# Reshaping a minibinder against ribosomal protein uL14c

Our target was the large ribosomal subunit protein uL14c: MIQPQTLLNVADNSGARELMCIRIIGASNRRYAHIGDVIVAVIKEAVPNMPLARSEVVRAVIVRTCKELKRDNGMIIRYDDNAAVVIDQEGNPKGTRIFGAIARELRQLNFTKIVSLAPEVL

And our starting point was this 91-residue minibinder: DDELYEMLKKLLGDKAARALLKGGKAVVEIRYRKDKKKNEHSLIVSVTKDGKRYEKRHTYKGDEDKTRELAESIVKALEYVSGNVEIIIRQ

Folding the sequences together gives this model.
């Protein structure tokens, strides 16, 4: 489950490699973040000599989770990590490429730019 | 009906396809493997149902897109199987 202090992999080429969740953005302080939620996170690891650096605070969208995702047909899907894509204030991805599969629910949630950059949408 | 069986058979193997079409609970694990030395990309799909495990490996030389297309096809096909399927993606 994704909550404050959860570590997440970065699934893009923005320069961040690992994030730690600080809080979940929304109308209420929810306990857990799900696919398509936006979090405020601090960069714990970053690629050297790129604009994003360790200790910077960023926004990110959850694109994979280890938590079971129940779909309308009763099918359950889950992934082997918790991963996020770094975004700007307008919700656009900061990177140009996404790594690995992302949840297809992101299309329904209007993250179309992120979906277009993903190699695989499951 | 027969179209779903043929699709599942190609994707998962005959025994896994027959097991899935009986309905009930099943776990399907989709695993990616890359062999850098051989420039091969594999998708290994495992079906666990009624205490039995079925596994099929698909290997492609120099074409990572094929494993992605296969994974998407498997998830799509499983949408037509009864709703007691759990899919686990391992990358």
């Amino acid at each position: 489950m994704i909550q404050p202090q959860t570590l997440l992999n970065v699934a893009d080429n923005s320069g961040a490699r690992e994030l730690m969740c600080i809080r979940i953005i929304g109308a209420s302080n929810r306990r857990y973040a799900h696919i398509g939620d936006v979090i405020v996170a601090v960069i714990k690891e970053a690629v050297p000599n790129m604009p994003l650096a360790r200790s910077e605070v960023v926004r990110a969208v959850i694109v994979r989770t280890c938590k079971e995702l129940k779909r309308d047909n009763g099918m359950i899907i889950r992934y082997d990590d918790n991963a996020a894509v770094v975004i700007d204030q307008e919700g656009n991805p900061k990177g140009t490429r996404i790594f690995g599969a992302i949840a297809r629910e992101l299309r329904q949630l209007n993250f179309t730019k992120i979906v277009s950059l993903a190699p695989e949408v499951l | 009906d027969d179209e779903l069986y043929e699709m599942l058979k190609k994707l998962l193997g005959d025994k896994a396809a027959r097991a899935l079409l009986k309905g009930g609970k099943a776990v399907v694990e989709i695993r990616y493997r890359k062999d850098k030395k051989k420039n091969e990309h594999s998708l290994i799909v495992s079906v666990t149902k009624d205490g039995k495990r079925y596994e099929k490996r698909h290997t492609y030389k120099g074409d990572e897109d094929k494993t992605r297309e296969l994974a998407e096809s498997i998830v799509k096909a499983l949408e037509y199987v009864s709703g007691n399927v759990e899919i686990i993606i391992r990358q």

Let's begin with the site. The binder's fourth strand paired with the target's backbone from Ile76 to Asp80, laying side chains against the target's Met75, Ile77, Tyr79 and Leu122. Alongside, the binder's third helix reached from the target's Pro119 and Glu120 to its Arg104.

All structures were predicted, and each effect came from comparing computed interfaces, with nothing measured. Every step made swaps in the best design so far, which I'll call the template.

## Step 1: Ser82Gly and Ile87Val

According to the structural model, Ser82Gly with Ile87Val increased binding. The binder's Val87 kept isoleucine's contacts with target Met75 and Ile77, and Gly82 only grazed the target. Nearby, though, binder Gly83 gained a backbone hydrogen bond to target Asn73, and binder Glu79 a salt bridge to target Arg71. Glycine's flexibility may have let the loop settle, although the swaps weren't separated. Both entered the template.

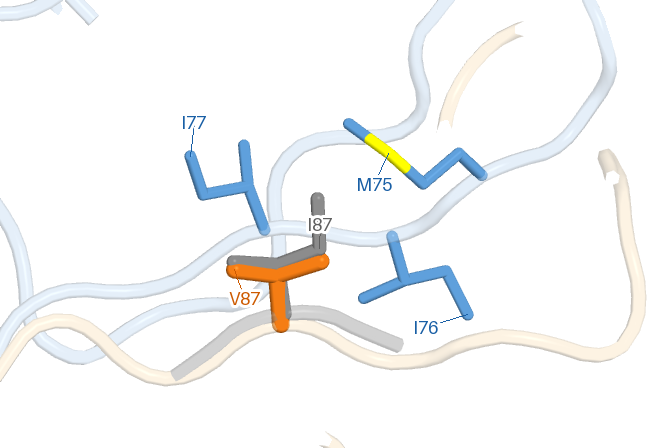
Ile87Val, with the old side chain gray, the new one orange, and the target's Met75, Ile76 and Ile77 blue. In every panel, a dashed line is a polar contact in that particular model; a bond that most other predictions lack is treated as absent in the text.

## Step 2: Glu79Gln and Val87Leu

With Glu79Gln and Val87Leu present, the binder's hold was predicted to loosen. Neutral Gln79 gave up the salt bridges to target Arg71 and Arg104. The binder's Leu87 preserved the strand pairing but no longer rested against target Met75. Either loss could have mattered, and the template stayed.

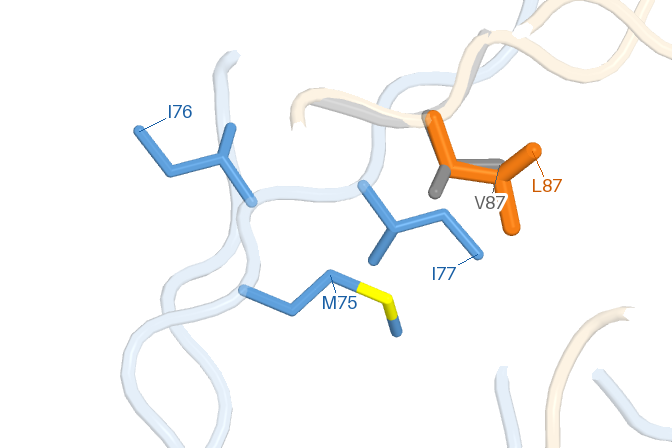
Val87Leu beside the target's Met75, Ile76 and Ile77.

## Step 3: Gly83Asn and Val85Asn

The computed verdict on Gly83Asn and Val85Asn was that they seemed to hurt binding. Binder Asn83 lost the backbone bond to target Asn73, perhaps because the loop needed a shape easiest for glycine. Polar Asn85 lost valine's contact with target Met75, and binder Glu86 slipped off target Ile76. Neither swap was kept.

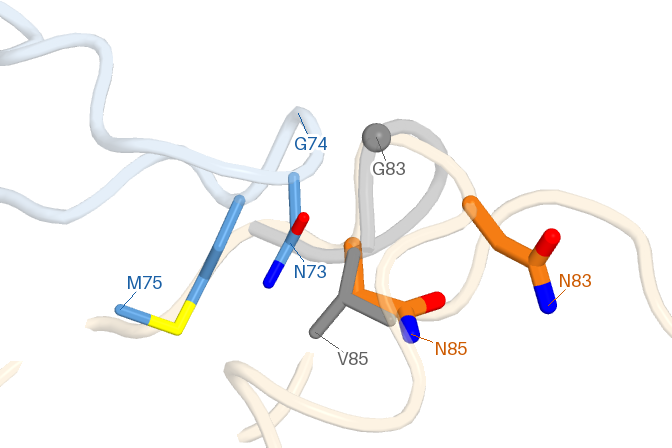
Val85Asn and Gly83Asn with the target's Asn73, Gly74 and Met75.

## Step 4: Glu79Lys and Ile88Tyr

Glu79Lys with Ile88Tyr made for a far worse predicted binder, and the pair was dropped. Think about the charges: lysine put a positive group where glutamate had paired with target Arg71 and Arg104, so repulsion is a plausible cause. Binder Tyr88 still leaned on target Arg78, but binder Glu86 lost its salt bridge to that residue, so we can't clear the tyrosine.

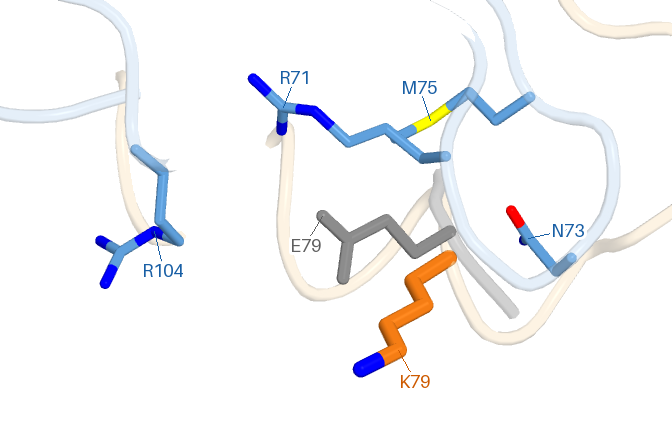
Glu79Lys among the target's Arg71, Asn73, Met75 and Arg104.

## Step 5: Arg68Lys and Gly83Asp

In the variant carrying Arg68Lys and Gly83Asp, modelled binding was weaker than in the template. Binder Lys68 lay against target Pro119 and Glu120 just as arginine had. Binder Asp83, however, exchanged the backbone bond to target Asn73 for contact with target Gly74. That made the missing glycine the likelier cause. The template was unchanged.

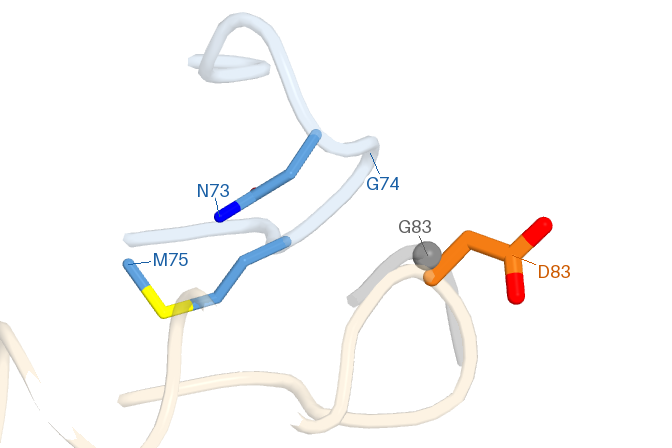
Gly83Asp next to the target's Asn73, Gly74 and Met75.

## Step 6: Glu86Trp and Val87Phe

Relative to the template, Glu86Trp with Val87Phe was predicted to be highly detrimental. Binder Trp86 touched target Glu68 and Ile76 but lacked the salt bridge to target Arg78. Binder Phe87 kept valine's contacts, while binder Glu79 lost touch with target Arg71 and Met75. The bulky rings may have shifted how the neighboring helix sat. Both were discarded.

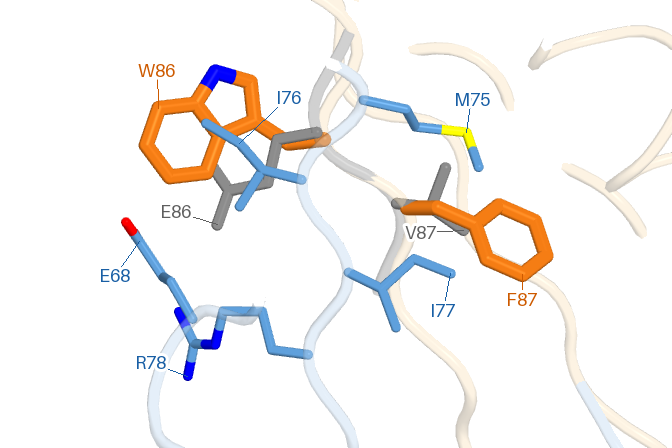
Val87Phe and Glu86Trp with the target's Glu68, Met75, Ile76, Ile77 and Arg78.

## Step 7: Glu72Met and Glu79Asp

According to the model, Glu72Met together with Glu79Asp increased binding. Binder Met72 gave up a hydrogen bond to the backbone of target Val121 and settled against target Glu120 and Leu122. An uncharged, greasy chain plausibly suited a spot between an acid and a leucine. The shorter Asp79 lost target Arg71 and Met75 but retained target Asn73 and the salt bridge to Arg104. The pair shared the credit and joined the template.

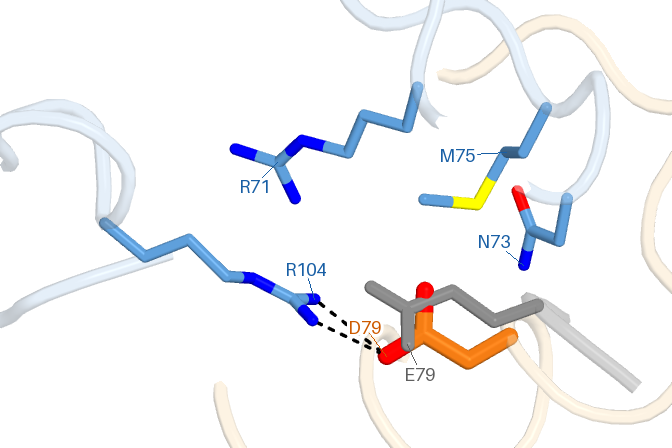
Glu79Asp among the target's Arg71, Asn73, Met75 and Arg104.

## Step 8: Tyr32Ile and Met72Arg

Once Tyr32Ile and Met72Arg were present, the predicted hold loosened sharply. Binder Tyr32 had rested on target Glu120 and hydrogen-bonded to it, whereas isoleucine hardly reached it. Binder Arg72 lost methionine's packing and only brushed target Leu122. Stripping both supports from one patch probably explained the drop, and neither swap survived.

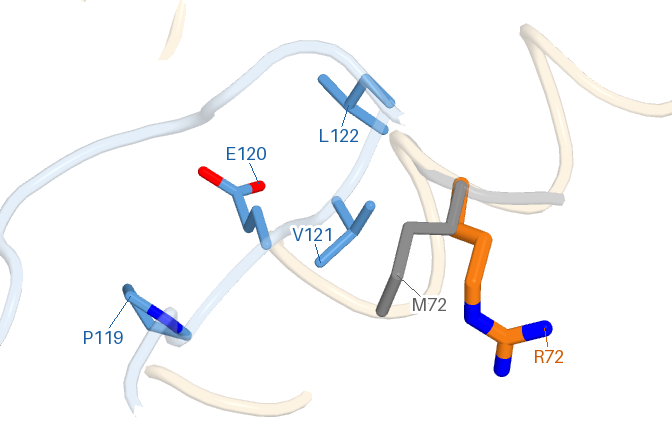
Met72Arg facing the target's Pro119, Glu120, Val121 and Leu122.

## Step 9: Leu78Phe and Gln91Ala

The prediction for Leu78Phe and Gln91Ala was that they hurt binding badly. Binder Ala91 kept the backbone bond to target Asp80 but lost glutamine's contacts with target Gly100 and Ala101. Binder Phe78, like leucine, scarcely met the target, so any harm from it may have arisen within the binder. The contacts couldn't apportion the damage, and the template stood.

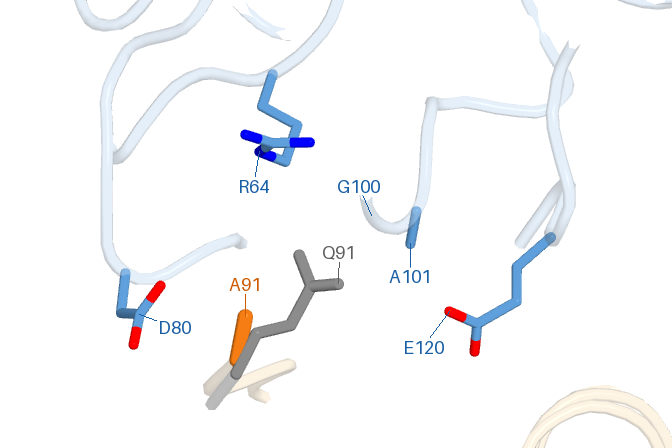
Gln91Ala with the target's Arg64, Asp80, Gly100, Ala101 and Glu120.

## Step 10: Val85Gly and Val87Trp

Val85Gly and Val87Trp made for a much worse binder in the model, and were set aside. The variant couldn't be placed reliably, so I have no new contacts to offer. Both binder valines had paired with the target's backbone. Glycine favors strands poorly and tryptophan needs far more room, so either might have upset that pairing.

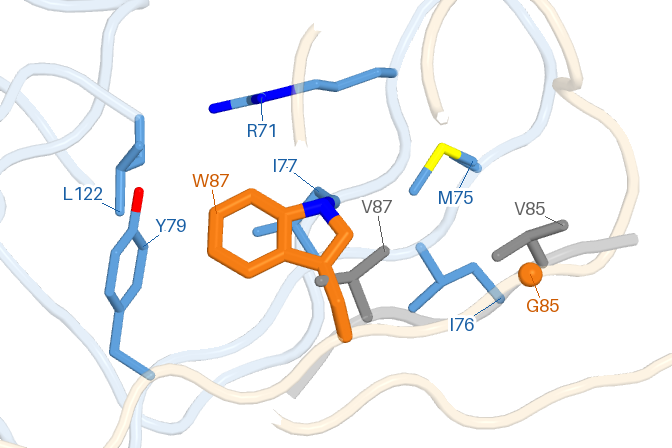
Val87Trp and Val85Gly with the target's Arg71, Met75, Ile76, Ile77, Tyr79 and Leu122.

## Step 11: Ala71Val and Leu78Asp

With Ala71Val and Leu78Asp, the computed bond with the target was far weaker than the template's. Again, no trustworthy arrangement emerged. The binder's Ala71 and Leu78 had only skimmed the target, so lost contacts explained little. Perhaps charged aspartate or branched valine disturbed the third helix and its packing. Neither went forward.

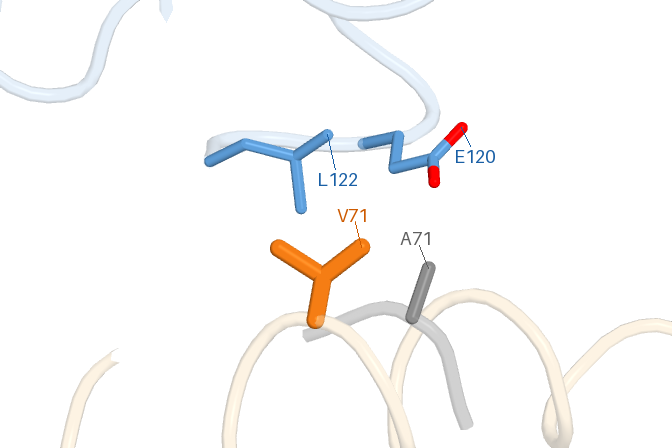
Ala71Val, laid onto the template's pose, near the target's Glu120 and Leu122.

## Step 12: Arg68Lys and Val87Ile

Arg68Lys with Val87Ile was predicted to be roughly neutral, leaving the template as it was. Binder Lys68 still met target Pro119 and Glu120, and binder Ile87 still met target Met75 and Ile77. Notice what this suggested about earlier steps: the loop swaps, Ser82Gly and Gly83Asp, probably mattered more than their partners, though neither was tried alone.

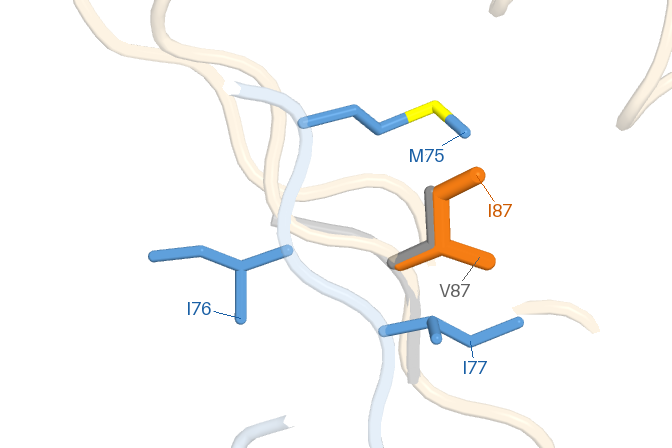
Val87Ile beside the target's Met75, Ile76 and Ile77.

## Step 13: Ala71Arg and Glu86Thr

According to the model, Ala71Arg and Glu86Thr left binding essentially unaffected. The binder's new Arg71 reached target Leu122 and formed a salt bridge with target Glu120, while binder Tyr32 let go of that glutamate. Binder Thr86 stayed on target Ile76, shedding both the attraction to target Arg78 and the like-charge encounter with target Glu68. Gains and losses may have cancelled, and the template remained.

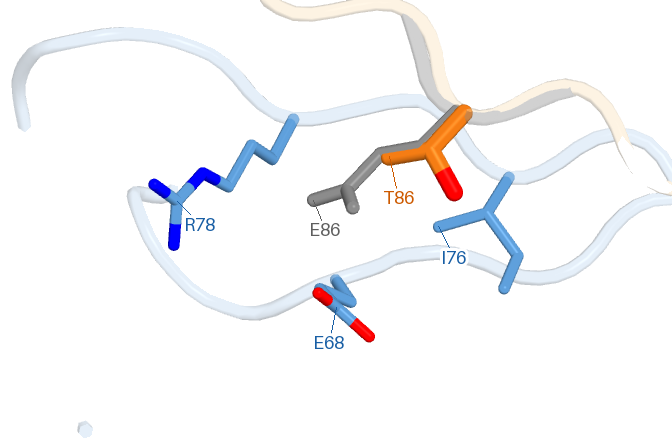
Glu86Thr with the target's Glu68, Ile76 and Arg78.

## Step 14: Ile30Leu and Glu86Thr

With Ile30Leu and Glu86Thr in place, the binder's grip was expected to hold about steady. Binder position 30 made no lasting contact before or after. Binder Thr86 again kept target Ile76 without bridging to Arg78, which suggested that this salt bridge was dispensable, at least when the nearby repulsion went too. The swaps weren't adopted.

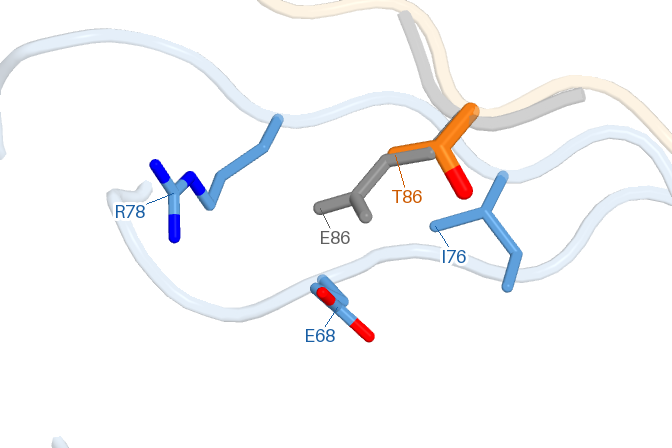
Glu86Thr near the target's Glu68, Ile76 and Arg78.

## Step 15: Tyr32Ile and Ala71Arg

The computed verdict on Tyr32Ile with Ala71Arg was that together they seemed not to matter, so the template stayed. Binder Ile32 lost target Glu120, but binder Arg71 formed a salt bridge with it and touched target Leu122. Compare step 8, where nothing replaced the tyrosine; here arginine may have stood in. Binder Gln91 also lost target Gly100 and Ala101, a reason for caution in blaming those contacts for step 9.

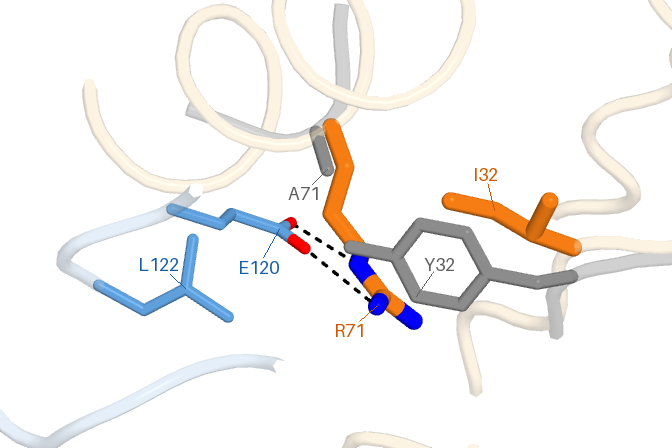
Ala71Arg and Tyr32Ile with the target's Glu120 and Leu122.

## Step 16: Tyr32Val and Ile89Val

Tyr32Val with Ile89Val made for a far worse predicted binder. Binder Val32 lost the hydrogen bond to target Glu120. Binder Val89 kept isoleucine's partners, yet binder Met72 came away from target Glu120 and Leu122. New contacts with target Pro119 and Arg64 apparently couldn't compensate for a loosened patch, and both swaps were rejected.

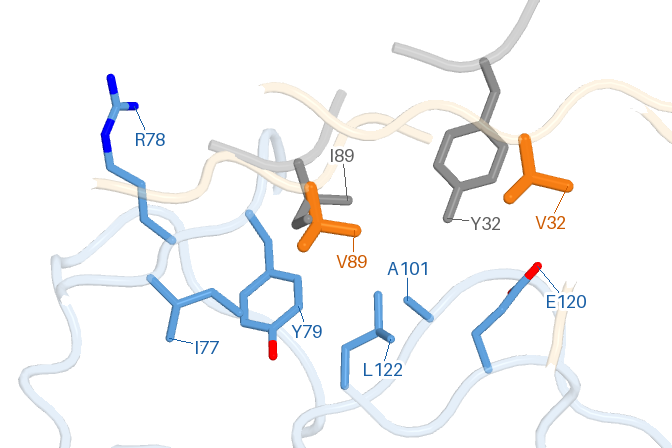
Ile89Val and Tyr32Val with the target's Ile77, Arg78, Tyr79, Ala101, Glu120 and Leu122.

## The resulting design and what this target wants

The best design was the template from step 7, carrying Glu72Met, Glu79Asp, Ser82Gly and Ile87Val. It was predicted to bind far better than the start, with a confidently modelled interface.

Here is its sequence: DDELYEMLKKLLGDKAARALLKGGKAVVEIRYRKDKKKNEHSLIVSVTKDGKRYEKRHTYKGDEDKTRELAMSIVKALDYVGGNVEVIIRQ

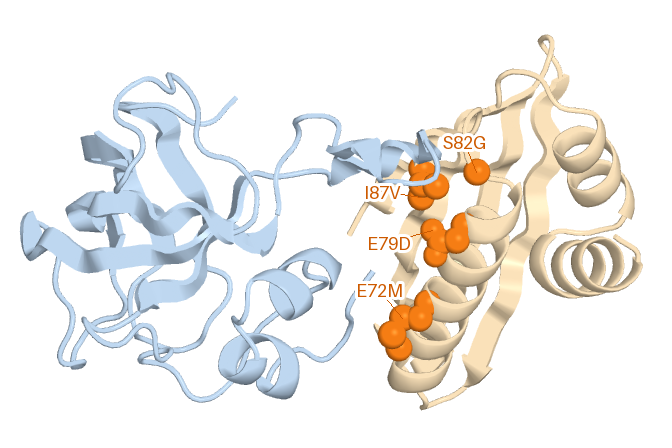
The whole final complex, with the target pale blue, the binder pale orange, and side chains that differ from the start as orange spheres.

So what should you take away? The predictions favored a binder strand, from Val85 to Ile89, paired with the backbone of target Ile76, Arg78 and Asp80. Branched hydrophobic side chains suited it: valine at 85, valine or isoleucine at 87 against target Met75 and Ile77, and isoleucine at 89 reaching target Tyr79 and Leu122. Binder position 86 accepted glutamate or threonine. Glycines at 82 and 83 led into that strand, and Gln91 followed it.

On the binder's helix, the predictions favored an acid at 79 facing target Arg104, methionine at 72 against target Leu122, and arginine or lysine at 68. Target Glu120 appeared to want a polar partner, either binder Tyr32 or an arginine at binder position 71.

They disfavored a neutral or positive residue at binder position 79, replacing Gly83, aromatic bulk at 87, arginine at 72, and phenylalanine or aspartate in place of Leu78. Because the swaps always came in pairs, treat each of these preferences as an inference.